# Antibody Fv design against a Corynebacterium durum ATP-binding protein

Target, ATP-binding protein from Corynebacterium durum: MIGENPIIVVDLKEKSMDIRIGFVDSGRELAITGVERVSGVSVSQQSEAVALIDGAMENDAAVVEFTDNKGRRYLVRSKQIAFVEVDNDTPRTVGFAG

Starting Fv (heavy chain H: and light chain L:, each numbered sequentially): VH: EVQLVESGGGLVQPGGSLRLSCAASEFPIKFRRLSWVRQAPGKGLEWVSVIGFLDETDYADSVKGRFTISRDNSKNTLYLQMNSLRAEDTGVYYCARNKGRRFGYWGQGTLVTVSS VL: DIQMTQSPSSLSASVGDRVTITCQASQDIGDYLNWYQQKPGKAPKLLIFDATRLQTGVPSRFSASGSGTDFTFTISSLQPEDIATYYCHQGYSLPTTFGQGTRLEIK

Folding the sequences together gives this model.
């Protein structure tokens, strides 16, 4: 433990885990910015979110739930998902109309 | 290609214990639904246990309290700890990776014989 | 628990024959019904899932139908390599259960 230096954890406040979901039989997407939890599990790394979503889709979980940093909960039917993109960057677009 | 390889089977007396292992290759087992399914000699298939993608577990009534399913993600290995073994536990034990509500990938099995 | 009953328990047929196996669930399981093939000394192999859907790489001579409680599995033209035991399996609820199996032999 370094007493005079604060422990510098990776500065996550400049990063946003953004998840974009495409749906079967639709050209529309759902974009969720600032995702903190997936199906009740706190996710801090892309690899965790990816593994969790992939496992849920493979095992026919009825719903994959995303919780953003404002506490909003998005319940997405796993069978309706065509693709998922996970990105550790700032929000990409404002006002995207789908 | 996806592979599941079971090991740890053998001959054991009633009341004994065995731990079965299922080594997975070409995929990480973290967040996967994985099952044990057994088959007594000359008999049909019987589901034994499942570990879900969030580590929730469930067991067939015939083994509940005696068997424990677990995994070690760092070794990419699924386990079945079998205690208080009985003659009716004799059979080939298959490790399976679930694909939804079905068993999409199977190992070749390991034989457990419980006999005096 | 959901009981799965297969008919017949064993079956002998000639190459080229149409083979039909039935499976009945003790309660409505929707389309959560799968069919597996197990050749002697080998692990089971998934052939059909969700009652009617053919697994990738499975020959088109295999098919299945049904929903609810009554399900049928068909081999349209039996081949020598189809010697196996066939199992139906309900994925509707735990404990997930299998039929007792149908042993298929070539005359």
């Amino acid at each position: 433990m370094i007493g005079e230096n604060p422990i510098i954890v990776v500065d996550l406040k400049e990063k946003s885990m953004d998840i974009r979901i495409g749906f079967v039989d639709s050209g529309r997407e759902l974009a969720i910015t600032g995702v903190e939890r997936v199906s009740g599990v706190s996710v801090s790394q892309q690899s965790e979110a990816v593994a969790l979503i992939d496992g849920a889709m493979e095992n026919d979980a009825a719903v994959v739930e995303f919780t953003d940093n404002k506490g909003r909960r998005y319940l997405v039917r796993s069978k309706q998902i065509a693709f998922v993109e996970v990105d550790n960057d700032t929000p990409r677009t404002v006002g995207f109309a789908g | 290609e996806v592979q599941l390889v079971e090991s740890g089977g053998g001959l054991v007396q009633p009341g004994g214990s065995l731990r079965l292992s299922c080594a997975a290759s070409e995929f990480p087992i973290k967040f996967r639904r994985l099952s044990w399914v057994r088959q007594a000699p000359g008999k049909g298939l019987e589901w034994v246990s499942v570990i879900g993608f969030l580590d929730e577990t469930d067991y067939a009534d015939s083994v509940k309290g005696r068997f424990t399913i677990s995994r070690d993600n760092s070794k990419n290995t699924l386990y079945l700890q079998m205690n208080s073994l009985r003659a009716e536990d004799t059979g080939v034990y298959y490790c399976a990776r679930n694909k939804g509500r079905r068993f999409g990938y199977w190992g070749q099995g390991t034989l457990v014989t419980v006999s005096s | 628990d959901i009981q799965m009953t297969q008919s017949p328990s064993s079956l002998s047929a000639s190459v080229g024959d149409r083979v039909t196996i039935t499976c009945q669930a003790s309660q409505d399981i929707g389309d959560y019904l799968n069919w597996y093939q197990q050749k002697p000394g080998k692990a089971p192999k998934l052939l059909i899932f969700d009652a009617t859907r053919l697994q990738t790489g499975v020959p088109s001579r295999f098919s299945a139908s049904g929903s609810g409680t009554d399900f049928t599995f068909t081999i349209s033209s039996l081949q020598p390599e189809d010697i196996a035991t066939y199992y139906c399996h309900q994925g509707y609820s735990l404990p997930t259960t299998f039929g007792q199996g149908t042993r298929l032999e070539i005359k």

All structures and binding outcomes here were predicted computationally, not measured.

Round 1. The binder bearing H:Gly100→Leu, in CDR-H3, was predicted to engage the target less tightly than the starting sequence. Neither version had a reliable binding pose, so no contact could explain the difference.

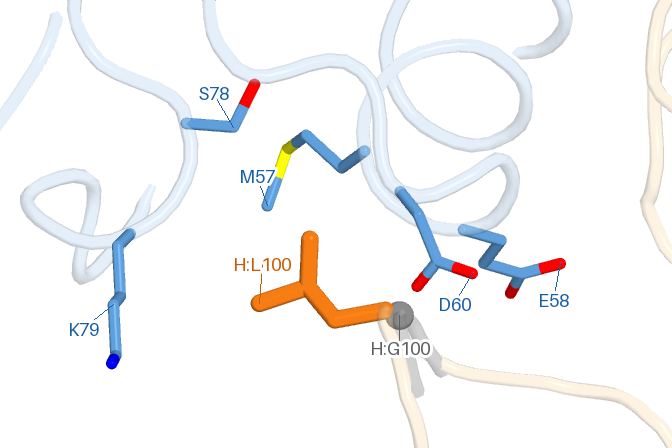
H:Gly100→Leu near target Glu58 and Asp60, with the old binder overlaid on the new pose (old side chain gray, new one orange, target residues blue). Each close-up shows one of several predicted models, with close polar atoms joined by dashes; only those that persist from model to model count as bonds in the text.

Round 2. With H:Arg97→Ser installed, the model gave an inferior binder. The substitution removed a positive charge from CDR-H3, but the placement of the Fv was uncertain both before and after.

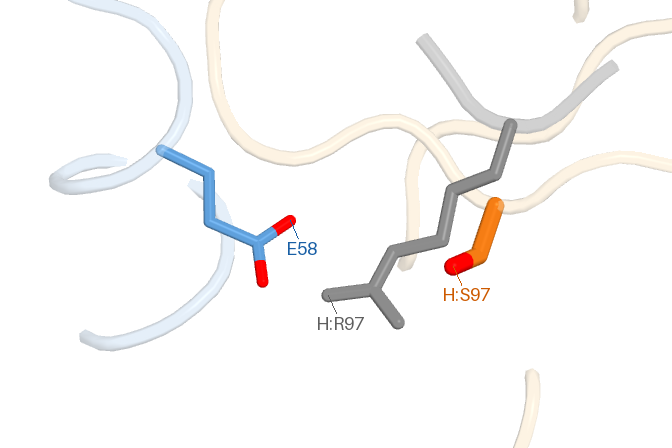
H:Arg97→Ser beside target Glu58.

Round 3. H:Arg33→Thr, in CDR-H1, shifted predicted binding very favorably. A well-defined pose appeared, in which H:Thr33 hydrogen-bonded to Asn59 on a target helix. The short polar side chain probably fitted where the long arginine could not sit comfortably. This variant became the parent sequence.

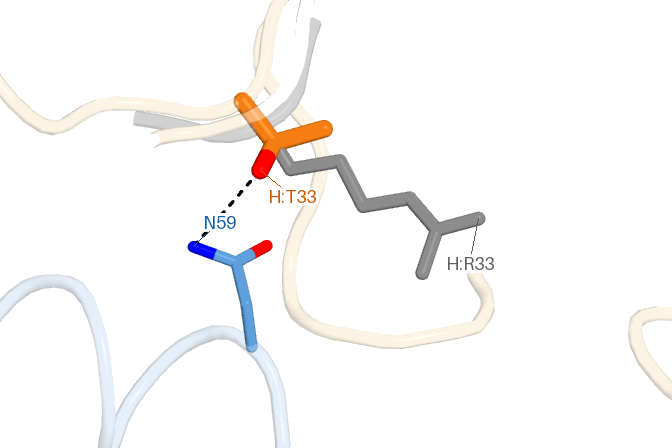
H:Arg33→Thr beside target Asn59.

Round 4. H:Arg32→Asn, compared with the parent sequence, produced much looser computed binding. This CDR-H1 arginine had formed salt bridges with target Asp54 and Glu58, one helical turn apart. Asparagine, shorter and neutral, could not supply such charge pairing, and the pose became unreliable.

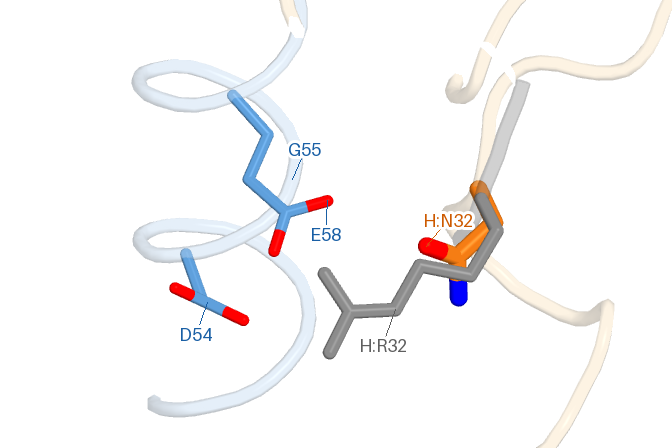
H:Arg32→Asn with target Asp54, Gly55 and Glu58.

Round 5. The model suggested that H:Gly52→Glu, in CDR-H2, left affinity higher than before. Neither residue touched the target consistently, so any benefit was presumably indirect, perhaps through the shape of the loop. The substitution was carried forward.

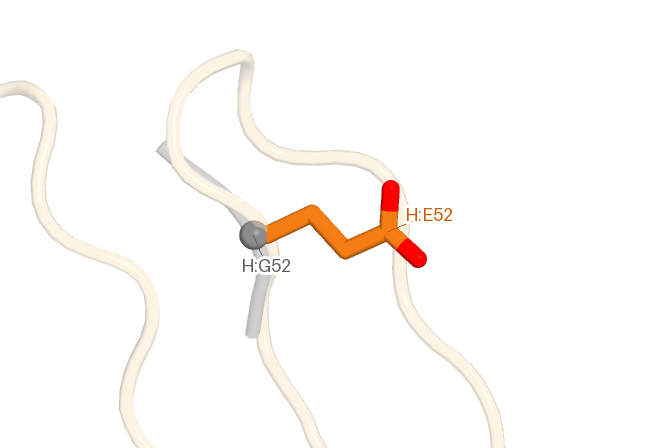
H:Gly52→Glu, with no target residue close enough to be drawn.

Round 6. With H:Phe31→Met/H:Arg32→Asn/H:Phe53→Gln applied, predicted binding was sharply reduced. In the parent sequence, H:Phe31 of CDR-H1 had packed against target Val41, Ala51 and Leu52, and H:Phe53 of CDR-H2 against target Gly55, Ala56 and Ala61. Both rings were lost along with the H:Arg32 salt bridges, and no dependable pose remained. H:Arg32→Asn had been very damaging alone, so the other two substitutions could not be judged.

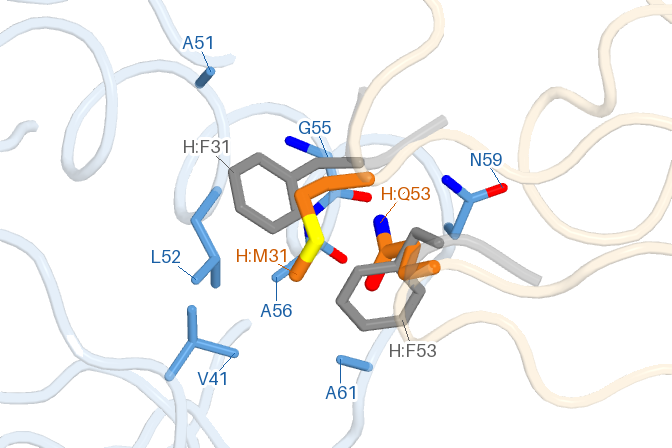
H:Phe31→Met and H:Phe53→Gln overlaid on the earlier pose, with target Val41, Ala51, Leu52, Gly55, Ala56 and Ala61.

Round 7. The binder bearing H:Lys99→Thr, in CDR-H3, was modelled as engaging the target far less tightly than the parent sequence. The lysine had only grazed target Glu58, whereas the threonine packed against it. H:Arg32 also gained packing on Glu58, and H:Arg102 formed a salt bridge with target Asp60. These additions did not explain the decline, although losing a positive charge near an acidic surface may have contributed.

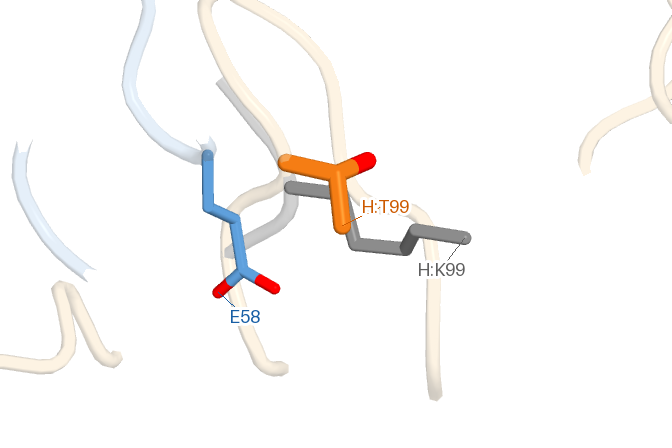
H:Lys99→Thr beside target Glu58.

Round 8. With H:Gly100→Ala installed, the binder was predicted to be inferior. Alanine kept the glycine's main-chain hydrogen bond to the backbone of target Glu58 and added packing against target Asp60. Since leucine had also fared worse here, CDR-H3 may have needed glycine's backbone freedom more than any side-chain contact.

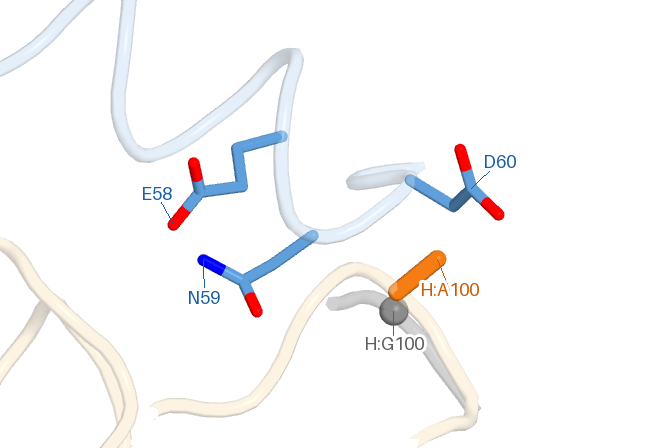
H:Gly100→Ala with target Glu58, Asn59 and Asp60.

Round 9. H:Thr33→Arg, which restored the starting residue, shifted computed binding very unfavorably. The arginine lay against target Asn59 but did not make the threonine's hydrogen bond, and new packing of H:Phe53 on target Leu52 did not compensate. As in round 3, the site appeared to suit a small hydrogen-bonding residue.

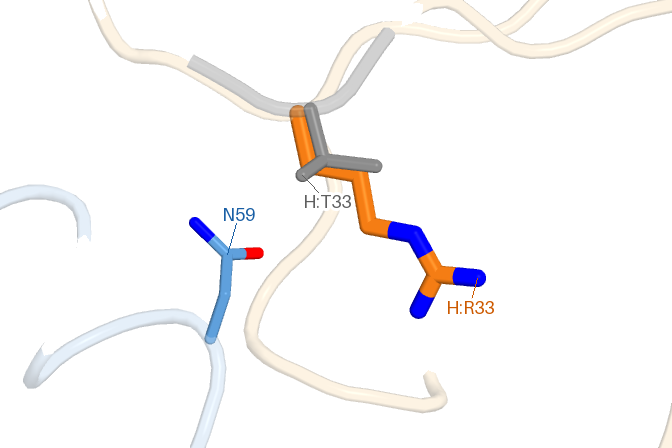
H:Thr33→Arg beside target Asn59.

Round 10. H:Arg97→His produced much looser predicted binding than the parent sequence. The arginine's salt bridge with target Glu58 gave way to a hydrogen bond. Histidine is shorter and mostly uncharged at neutral pH, which suggested that this carboxylate needed a full positive charge opposite it.

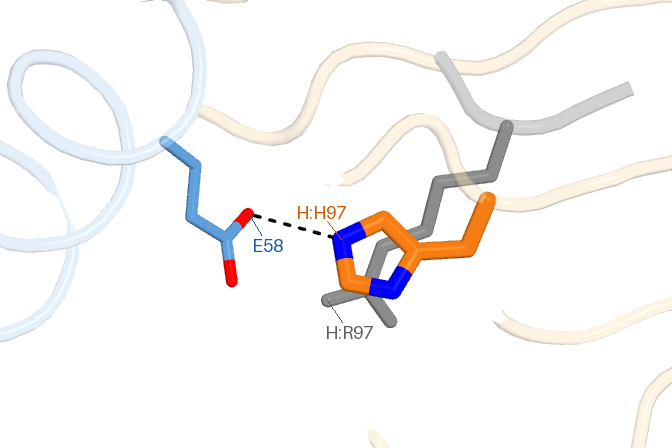
H:Arg97→His beside target Glu58.

Round 11. The model indicated that H:Thr33→Phe left affinity far lower than before. The hydrogen bond to target Asn59 was lost, and the pose was no longer well defined. The ring offered no polar group and, like arginine, was probably too large for the site.

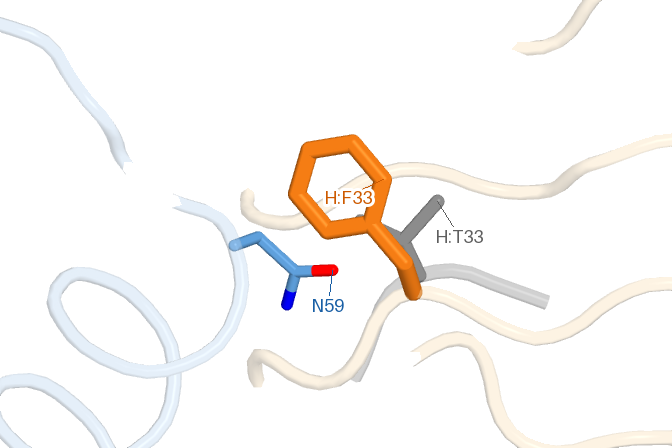
H:Thr33→Phe beside target Asn59.

Round 12. With H:Arg97→Thr applied, expected binding was greatly reduced. Threonine could not replace the salt bridge to target Glu58, and the model found no reliable placement for the Fv. Serine, histidine and threonine had all fallen short here, consistent with a need for arginine's charge and reach.

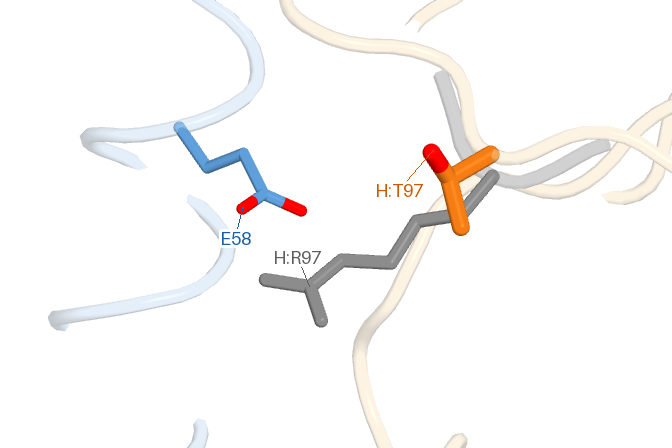
H:Arg97→Thr overlaid on the earlier pose, beside target Glu58.

Round 13. The binder bearing H:Arg32→Tyr was predicted to engage the target much less tightly than the parent sequence. The salt bridges to target Asp54 and Glu58 disappeared, and the pose became uncertain. A large neutral residue thus served no better than the small one in round 4, pointing to charge as the likely requirement.

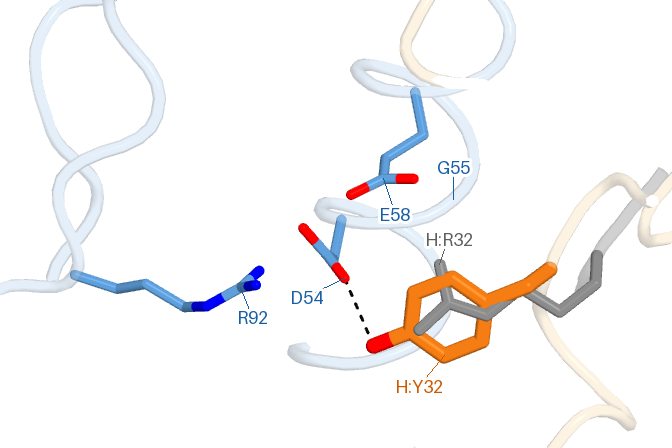
H:Arg32→Tyr with target Asp54, Gly55, Glu58 and Arg92.

Round 14. With H:Phe31→Tyr installed, the model gave a superior binder. The ring stayed against target Ala51 and Leu52, gave up Val41, and gained both packing and a hydrogen bond with Glu48. The added hydroxyl plausibly suited this boundary between nonpolar and acidic surface. Elsewhere, H:Arg32, H:Thr33 and H:Phe53 gained packing on target Glu58, Asn59 and Leu52, respectively. This variant became the parent sequence.

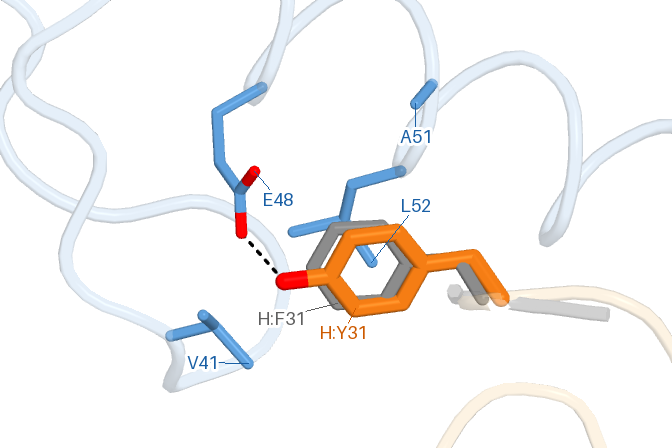
H:Phe31→Tyr with target Val41, Glu48, Ala51 and Leu52.

Round 15. H:Lys30→Asn, in CDR-H1, shifted predicted binding very unfavorably. The lysine had formed a salt bridge with target Glu48, while the asparagine made no lasting contact. H:Tyr31 picked up target Val41, but H:Arg32 and H:Thr33 lost their packing on target Glu58 and Asn59. The charge pair probably helped hold the whole loop along the helix.

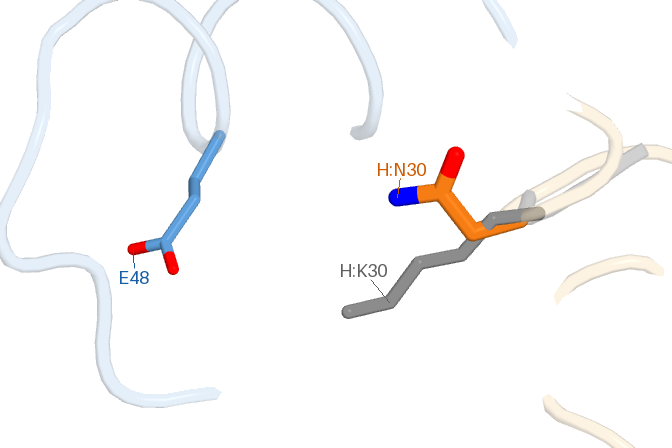
H:Lys30→Asn beside target Glu48.

Round 16. H:Phe53→Tyr/H:Asp58→Tyr/L:Tyr32→Glu produced tighter computed binding than the parent sequence. H:Tyr53 covered the same target residues as the phenylalanine: Leu52, Gly55, Ala56, Asn59 and Ala61. Neither residue at H:58, in CDR-H2, contacted the target steadily. In CDR-L1, L:Tyr32 had brushed target Lys79, and the glutamate made no persistent contact. H:Arg32 lost its packing on target Glu58 but kept its salt bridges. The contacts did not account for the gain, and no single substitution could be credited. All three were kept.

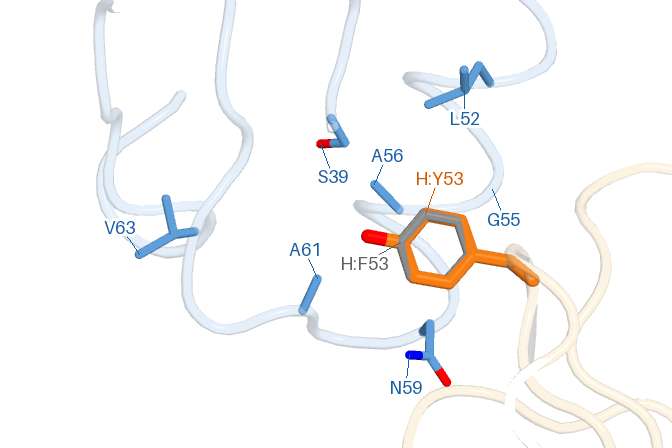
H:Phe53→Tyr with target Leu52, Gly55, Ala56, Asn59 and Ala61.

The best design overall came from round 16 and carried H:Phe31→Tyr/H:Arg33→Thr/H:Gly52→Glu/H:Phe53→Tyr/H:Asp58→Tyr/L:Tyr32→Glu. It was predicted to bind far better than the starting Fv, through a confidently modelled interface.

Final Fv: VH: EVQLVESGGGLVQPGGSLRLSCAASEFPIKYRTLSWVRQAPGKGLEWVSVIEYLDETYYADSVKGRFTISRDNSKNTLYLQMNSLRAEDTGVYYCARNKGRRFGYWGQGTLVTVSS VL: DIQMTQSPSSLSASVGDRVTITCQASQDIGDELNWYQQKPGKAPKLLIFDATRLQTGVPSRFSASGSGTDFTFTISSLQPEDIATYYCHQGYSLPTTFGQGTRLEIK

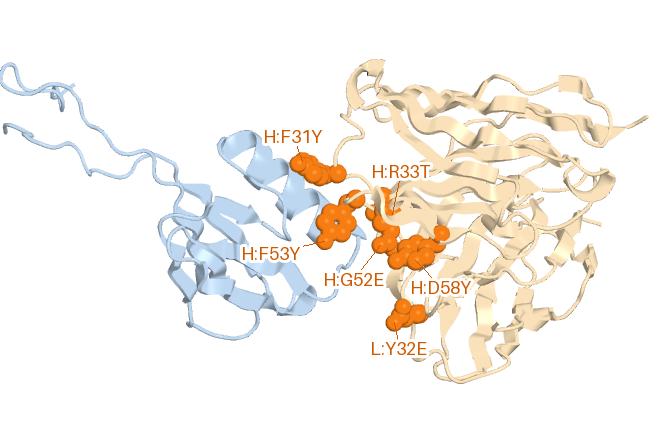
The final complex, with the target pale blue, the binder pale orange and side chains that differ from the start as orange spheres.

The predictions favored a heavy-chain interface along the target's acidic helical surface from Glu48 to Asn59. Positive side chains were preferred opposite its carboxylates: H:Lys30 at Glu48, H:Arg32 at Asp54 and Glu58, and H:Arg97 at Glu58. Aromatic rings covered the nonpolar surface between them. Tyrosine was favored at H:31, where it packed on target Ala51 and Leu52 and hydrogen-bonded to Glu48, while phenylalanine or tyrosine at H:53 lay over target Leu52, Gly55, Ala56 and Ala61. Close-fitting positions favored small residues, with H:Thr33 hydrogen-bonding to target Asn59 and H:Gly100 meeting the backbone of target Glu58.

The predictions argued against neutral replacements at H:30, H:32, H:97 and H:99, bulky residues at H:33, and even a methyl group at H:100. Extra contacts did not make up for these changes in the model.